# Fitting a helical minibinder to biotin carboxyl carrier protein

The site on this target, the biotin carboxyl carrier protein of a clostridial acetyl-CoA carboxylase, posed a problem of mixed chemistry. Its strands and loops presented valine, leucine and phenylalanine side chains among acidic and basic ones. A binder had to cover the greasy parts without stranding a charge away from water or a partner.

Target sequence: MNIKDIKALASVLQQADLTALDYSEGDMHIRLERNAPKLAAAVPQTLGEPVSLPAPVEEKNDFNNLSEVKSPMVGVFYAAPAPDAQPYVKVGDTVEKGQVICLIEAMKLMNDITAPVSGRIVDICAQDGAVLEYGQTIMKIV

Starting binder, 87 residues: GRMRRALRKMGENVVNMAVKIFDIESPKVIEEMKRAERKIAREAGSIEEFFAEMKKVMKRIAKREGRRSRGLMIVMEDMKEAMLKAQ

In silico complex, binder last:
């Protein structure tokens, strides 16, 4: 596959208003992704250190951004660090990226789950003791 | 006018967020939300009235679908405040 073919695929992705395109042919795998236009300056949010350009406050004003926290493993959901402790978060709370928001017990180990983005919790989709599947949504953040 | 267009755009955002927060899969329920939004956006006389009516509809739908509405109410309050600051 040459550069012309890759350019054609990128044009199709853009013209069809798709956010991602996966292509595989034999041993060759190509994934093209499309980010928001303003933040698509090279690959600023996927590889670089995310620090010096924290997401502009304008994302709250967009109101189209909802992030889902998904379970990275099969396990049991717990909202609090211990029995009778207060939950890490409640609906309405503001969280910061990296903040611990719940635990998942897998293979007798308790795994801290952190917020993938800063924002406000708008849904908690699991209850204590619920068994989560890999990729199951457990919280929603705006 | 300009107000009506802004309410329609914000109403579309409210519906989109409701579908995502409530995890609505039924096209029938989604169309019900859209129809209600279009009516409210057309008839509301103020930003405050628009959001009051939208909250009522979304609470009713959430209850019927067995969903919690608190998260969406928080988002809608933020949306309302943003529109009020922008006028």
């Amino acid at each position: 596959m040459n550069i012309k073919d890759i350019k054609a695929l990128a044009s199709v992705l853009q013209q069809a208003d798709l956010t991602a395109l996966d292509y595989s042919e034999g041993d060759m795998h190509i994934r093209l992704e499309r980010n928001a236009p303003k933040l698509a300056a090279a690959v600023p949010q996927t590889l670089g250190e995310p620090v010096s350009l924290p997401a502009p406050v304008e994302e709250k004003n967009d109101f189209n951004n909802l992030s889902e926290v998904k379970s990275p493993m099969v396990g049991v959901f717990y909202a609090a660090p211990a029995p009778d402790a207060q939950p890490y978060v409640k609906v309405g709370d503001t969280v910061e990226k990296g903040q611990v928001i719940c635990l998942i017990e897998a293979m007798k180990l308790m795994n801290d789950i952190t917020a993938p983005v800063s924002g406000r919790i708008v849904d908690i989709c699991a209850q204590d003791g619920a068994v989560l599947e890999y990729g199951q949504t457990i919280m929603k953040i705006v | 006018g300009r107000m009506r267009r802004a309410l329609r755009k914000m109403g579309e955002n409210v519906v989109n967020m409701a579908v995502k927060i409530f995890d609505i899969e039924s096209p029938k329920v989604i169309e019900e939300m859209k129809r209600a939004e279009r009516k409210i956006a057309r008839e509301a006389g103020s930003i405050e009235e628009f959001f009051a009516e939208m909250k009522k509809v979304m609470k009713r739908i959430a209850k019927r679908e067995g969903r919690r509405s608190r998260g969406l109410m928080i988002v809608m309050e933020d949306m309302k405040e943003a529109m009020l600051k922008a006028q």

All structures here, and all gains or losses in binding, came from computation rather than experiment.

The binder approached with helices 1 and 4 and nearby loops. Each mutant was made from the baseline, the best design up to that point, and compared with it. Mutations always refer to the binder.

## 1. K20S/I21L/R70E

In helix 1, K20 hydrogen-bonded to the backbone of target N64 and lay against L66, while I21 touched target L66 and V122. R70, in helix 4, rested on target V91. The mutant ranked worse. L21 and E70 kept those contacts, and the backbone at 20 and 21 still bonded to target K140. S20, however, reached neither N64 nor L66, and binder M10 and M79 left target F63. Serine's short reach may have loosened that loop.

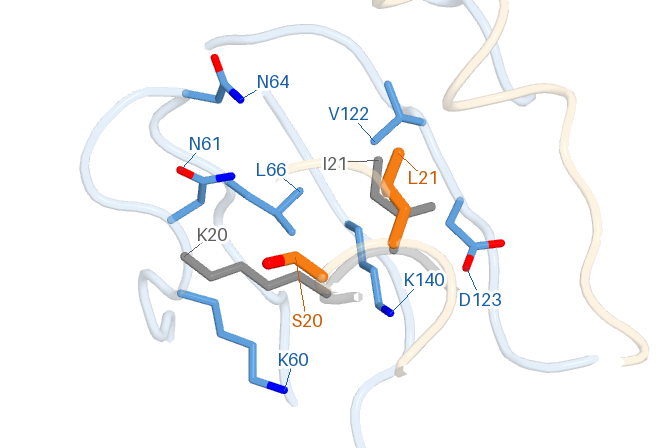
I21L and K20S near target N64, L66, V122 and K140, with old side chains gray, new ones orange and target residues blue. Only one of the repeated predictions is pictured each time, with dashes for its possible hydrogen bonds; the description keeps to bonds found in a majority of the models.

## 2. M10W/K20W/D78Q

M10, in helix 1, touched target F63, K20 held N64 and L66, and D78, in helix 4, formed a salt bridge with target R120. This combination ranked far worse, with no reliable placement on the target. Bulky indoles and the lost ion pair were both plausible causes.

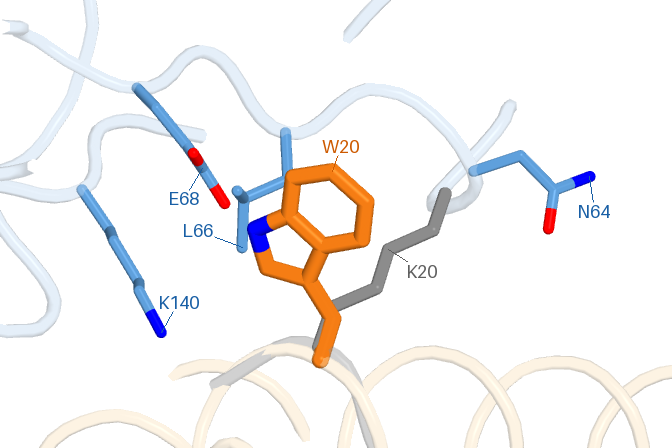
K20W overlaid on the baseline pose, near target N64, L66, E68 and K140.

## 3. D23F/R68E

Both positions lay in binder loops. D23 grazed target K140, while R68 paired with target D123 and bonded to the I124 backbone. The mutant ranked far worse, and its pose was uncertain. Glutamate would have faced a like charge at D123, and phenylalanine offered K140 no countercharge.

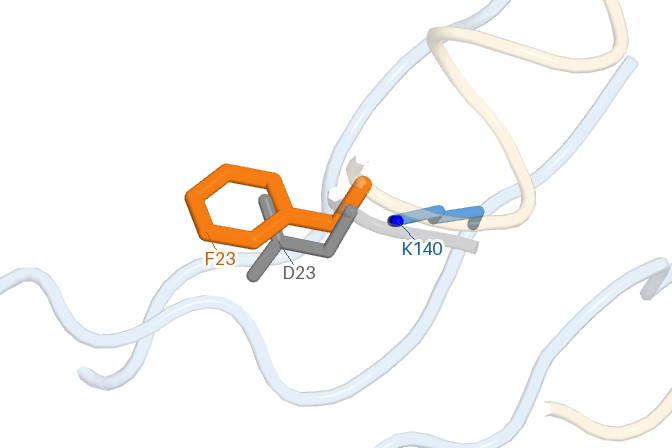
D23F beside target K140.

## 4. K20S/R68M/I74V

Besides K20 and R68, with their polar links to target N64, D123 and I124, this mutant altered I74 of helix 4, which lay against target V91 and R120. It ranked far worse and could not be docked convincingly. Losing polar anchors at both ends of the site while trimming a hydrophobic contact was probably too much.

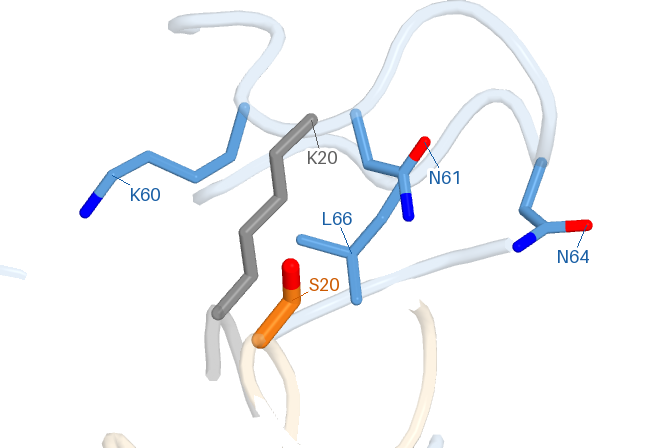
K20S near target K60, N61, N64 and L66.

## 5. R70M/V75A

In helix 4, R70 leaned on target V91 and V75 on V142. The pair of mutations ranked far worse. M70 still met V91, but A75 only brushed V122 and V142, and binder K20 lost its bond to target N64. Alanine may have left the hydrophobic center underfilled.

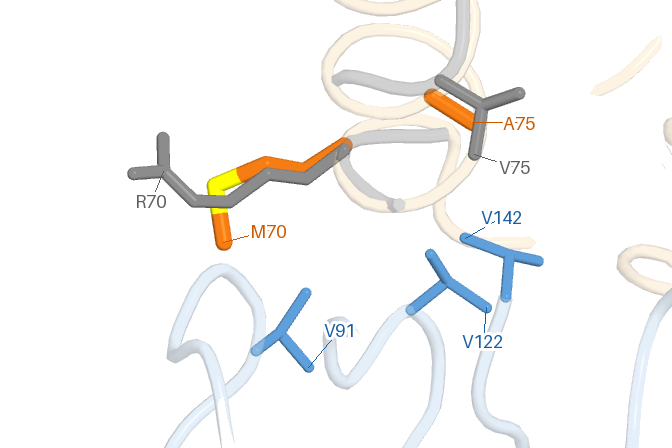
R70M and V75A with target V91, V122 and V142.

## 6. M17W

M17 extended from helix 1 to target N64, L66 and V142. Tryptophan alone ranked far worse, leaving no trustworthy pose. A rigid ring system probably could not fit where the slender, flexible methionine had.

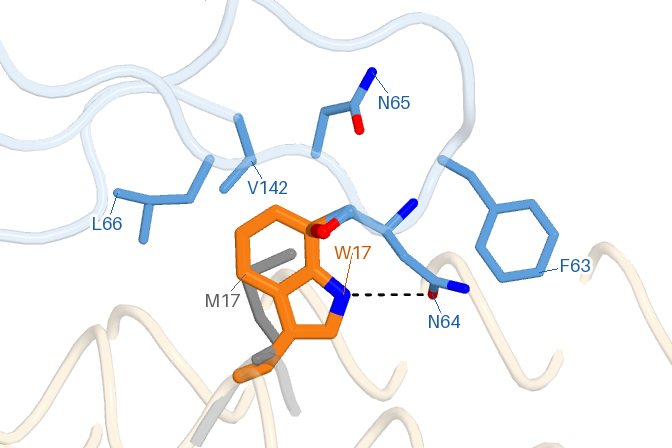
M17W among target F63, N64, L66 and V142.

## 7. N13Y/I21Y/M79N

N13, in helix 1, skimmed target D62 and N64. I21 sat against target L66 and V122, and M79, in helix 4, against F63. The result ranked far worse, with no dependable binding mode. The tyrosines may have crowded the interface, and asparagine would have made a poor partner for F63's ring.

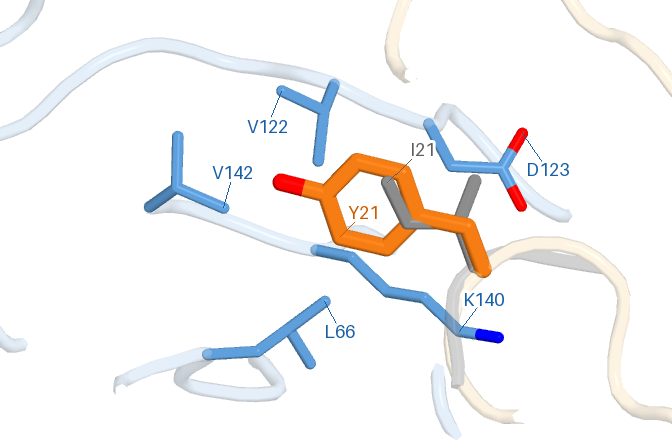
I21Y overlaid on the baseline pose, near target L66, V122, K140 and V142.

## 8. K20F/D78P

K20 engaged target N64 and L66, and D78 paired with target R120. This mutant ranked far worse and lacked a credible pose. Phenylalanine could not donate lysine's hydrogen bond, while proline removed a charge and probably distorted helix 4.

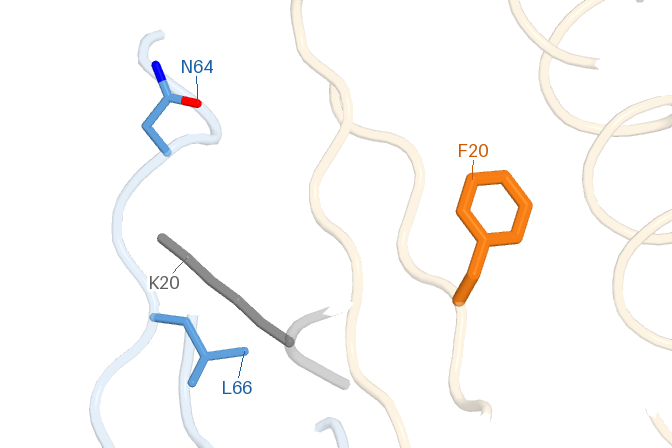
K20F overlaid on the baseline pose, beside target N64 and L66.

## 9. I21W/A82V

I21 contacted target L66 and V122, whereas A82, in helix 4, just reached F63. Enlarging both ranked far worse, and the complex became uncertain. Crowding was the likely reason, though either position could have been responsible.

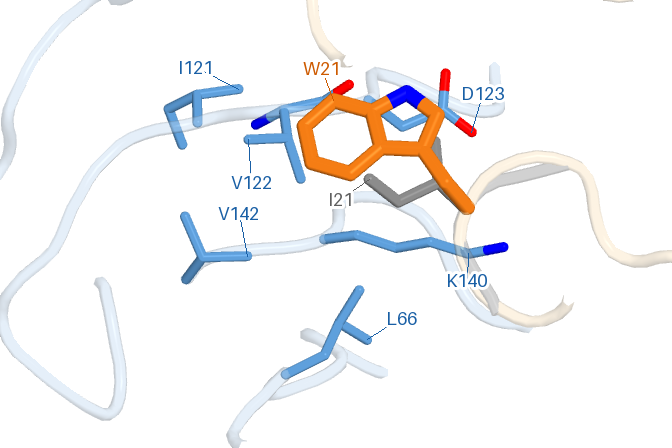
I21W overlaid on the baseline pose, near target L66, V122, D123 and K140.

## 10. I74K

I74 covered target V91 and part of R120. Lysine here ranked far worse, with no well-defined pose. As the sole mutation, it suggested that a positive charge was unwelcome between a valine and an arginine.

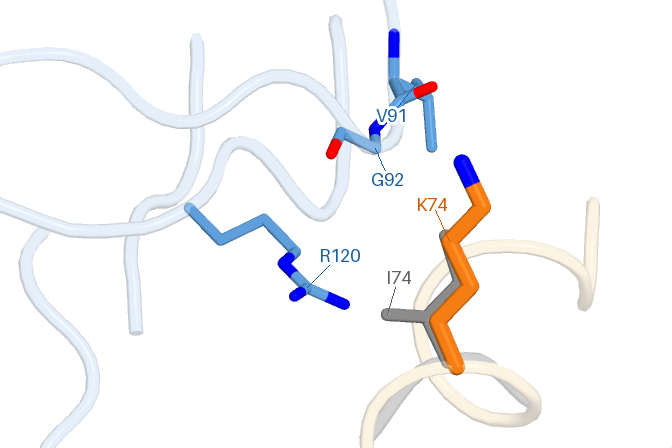
I74K overlaid on the baseline pose, near target V91, G92 and R120.

## 11. K20M/I21V/R68E

K20 bonded to target N64, I21 touched L66 and V122, and R68 linked to D123 and I124. The mutant ranked worse. M20 lay along N64 and L66 without lysine's hydrogen bond, V21 kept only its backbone bond to K140, and binder E68 made no lasting contact. Binder M10 and R70 also disengaged, and V75 shifted from target V142 to V122. A smaller side chain and a reversed charge had probably let the interface slip.

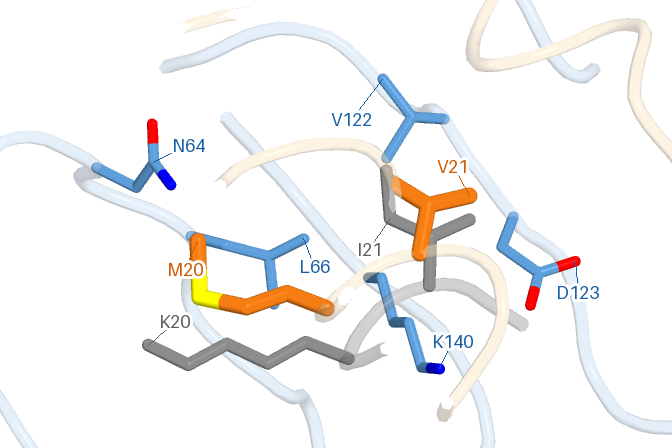
K20M and I21V near target N64, L66, V122 and K140.

## 12. I40K

I40, in helix 2, had no persistent contact with the target. The mutant ranked better and became the baseline. K40 also stayed clear of the target, so direct contacts did not explain the gain. Lysine may simply have suited the binder's own fold.

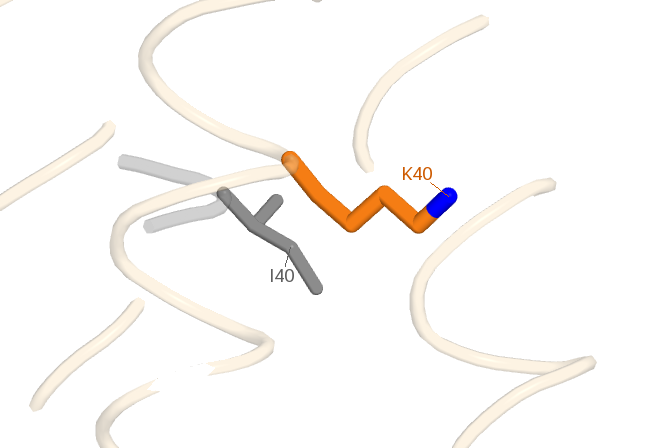
I40K, with no target residue close enough to be drawn.

## 13. R70K/V75L

In the new baseline, R70 touched target V91 and bonded to its backbone, while V75 met V142. This mutant ranked about the same and was not kept. K70 retained the V91 contact without the hydrogen bond, and L75 reached both F63 and V142. Binder M17 traded target V142 for F63, and R68 regained links to D123 and I124 that this baseline lacked. Gains and losses may have cancelled.

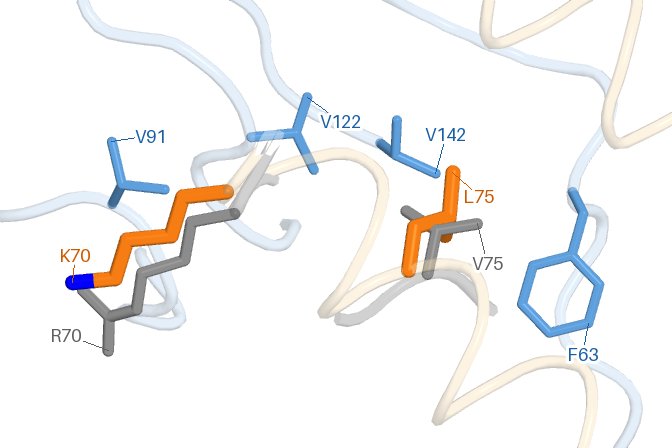
V75L and R70K with target F63, V91, V122 and V142.

## 14. I21F/D23T

I21 rested on target V122. D23 now formed a salt bridge with target K140, although it lay near the like charge of target E68. The mutant ranked far worse and could not be placed with confidence. Like the other aromatics tried at 21, phenylalanine may have been too large, but the ion pair was removed as well.

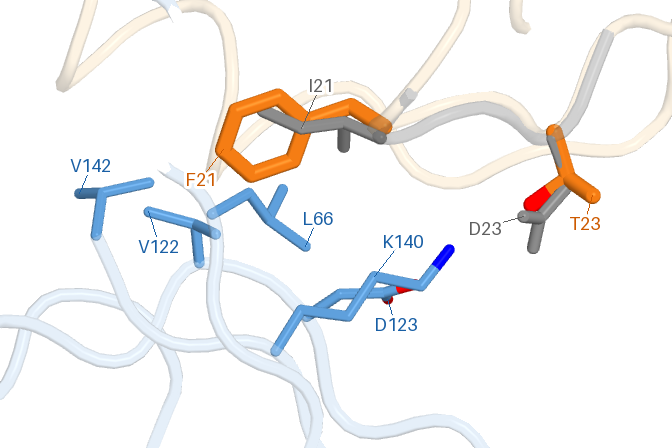
I21F and D23T overlaid on the baseline pose, near target L66, V122 and K140.

## 15. A41V/S69A/R70K

Neither A41 in helix 2 nor the loop residue S69 steadily touched the target, while R70 contacted V91 and its backbone. Together the mutations ranked better, and all were carried forward. V41 and A69 remained off the interface, K70 stayed against V91, and binder R68 recovered its salt bridge with target D123. The loop may have been better positioned, though no single mutation could be credited.

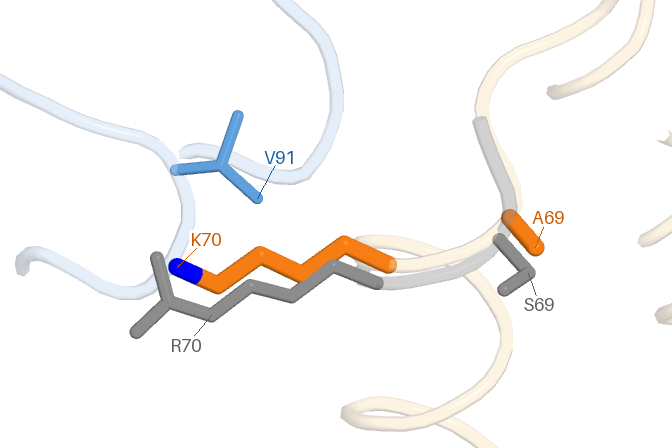
R70K and S69A near target V91.

## 16. F22M/V75L

F22, in helix 1, made no sustained target contact, and V75 touched target V142. This mutant ranked better and replaced the baseline. M22 stayed off the target, while L75 spanned F63 and V142. Binder I74 also gained target G92, and D78 gained F63. Leucine plausibly filled the center more fully, but it had brought no net gain in mutant 13, so M22 or the mutations inherited since may have mattered.

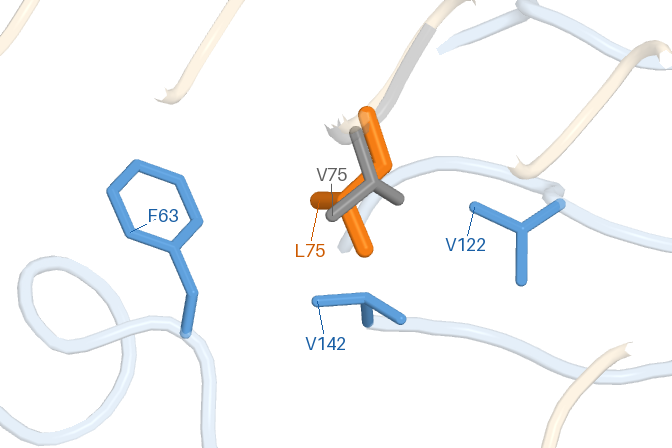
V75L with target F63, V122 and V142.

## 17. G71A

G71, in helix 4, lay just within reach of target V91 and V122. With a single added methyl group, the mutant ranked far worse and lost any convincing pose. The helix probably passed too close to the target to allow a side chain.

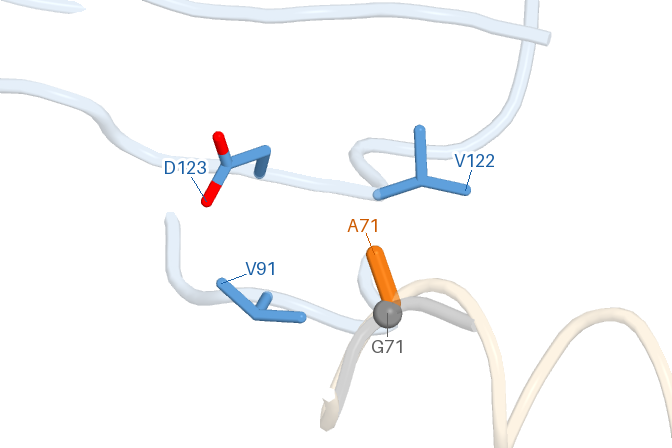
G71A overlaid on the baseline pose, near target V91, V122 and D123.

## 18. M17F/I74T/D78A

M17 touched target N64 and L66, I74 covered V91, G92 and R120, and D78 met F63 while pairing with R120. The mutant ranked far worse, with no reliable complex. A ring at 17, polarity at 74 and the missing salt bridge could each have contributed.

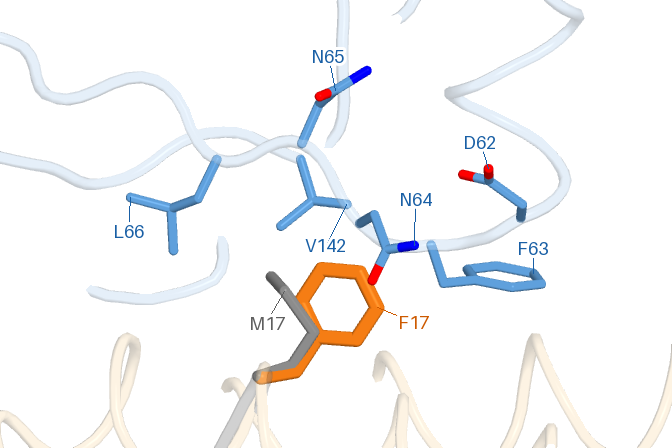
M17F overlaid on the baseline pose, near target F63, N64, L66 and V142.

## The best design

Mutant 16 was the best overall, carrying F22M/I40K/A41V/S69A/R70K/V75L. It ranked far better than the start, with a confidently predicted interface. Of its mutated residues, only K70 and L75 steadily touched the target.

Final sequence: GRMRRALRKMGENVVNMAVKIMDIESPKVIEEMKRAERKKVREAGSIEEFFAEMKKVMKRIAKREGRRAKGLMILMEDMKEAMLKAQ

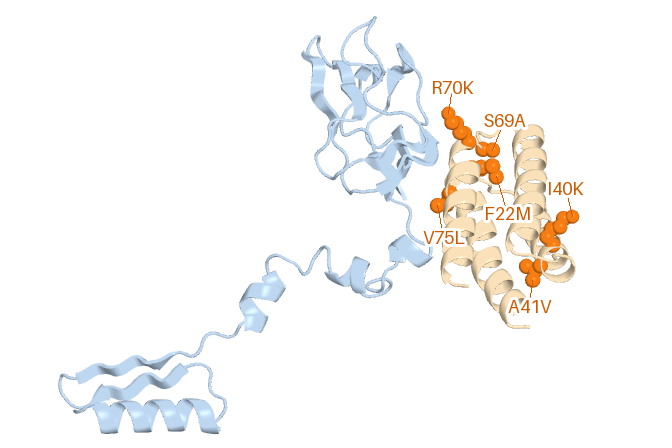
The final complex, with the target pale blue, the binder pale orange and side chains that differ from the start as orange spheres.

## What this target wants

The predictions favored an aliphatic center. Binder M10, L75, M79 and A82 gathered around target F63, with L75 also reaching V142. M17 met target L66, I21 met V122, and I74 and the chain of K70 covered V91. The clearest preferences, from single mutations, were methionine over tryptophan at 17, isoleucine over lysine at 74, and glycine over alanine at 71.

Around that center, the favored designs matched the target's charges: binder R68 with D123, D78 with R120, and D23 with K140. They kept lysine at 20, and the backbone at 20 and 21 hydrogen-bonded to target K140. These preferences were less certain, because the positions were only mutated in combination.

The predictions argued against aromatics at 17, 20 and 21, shrinking 75 to alanine, and removing the paired charges. They favored preserving the close fit while exploring positions off the interface, such as 40.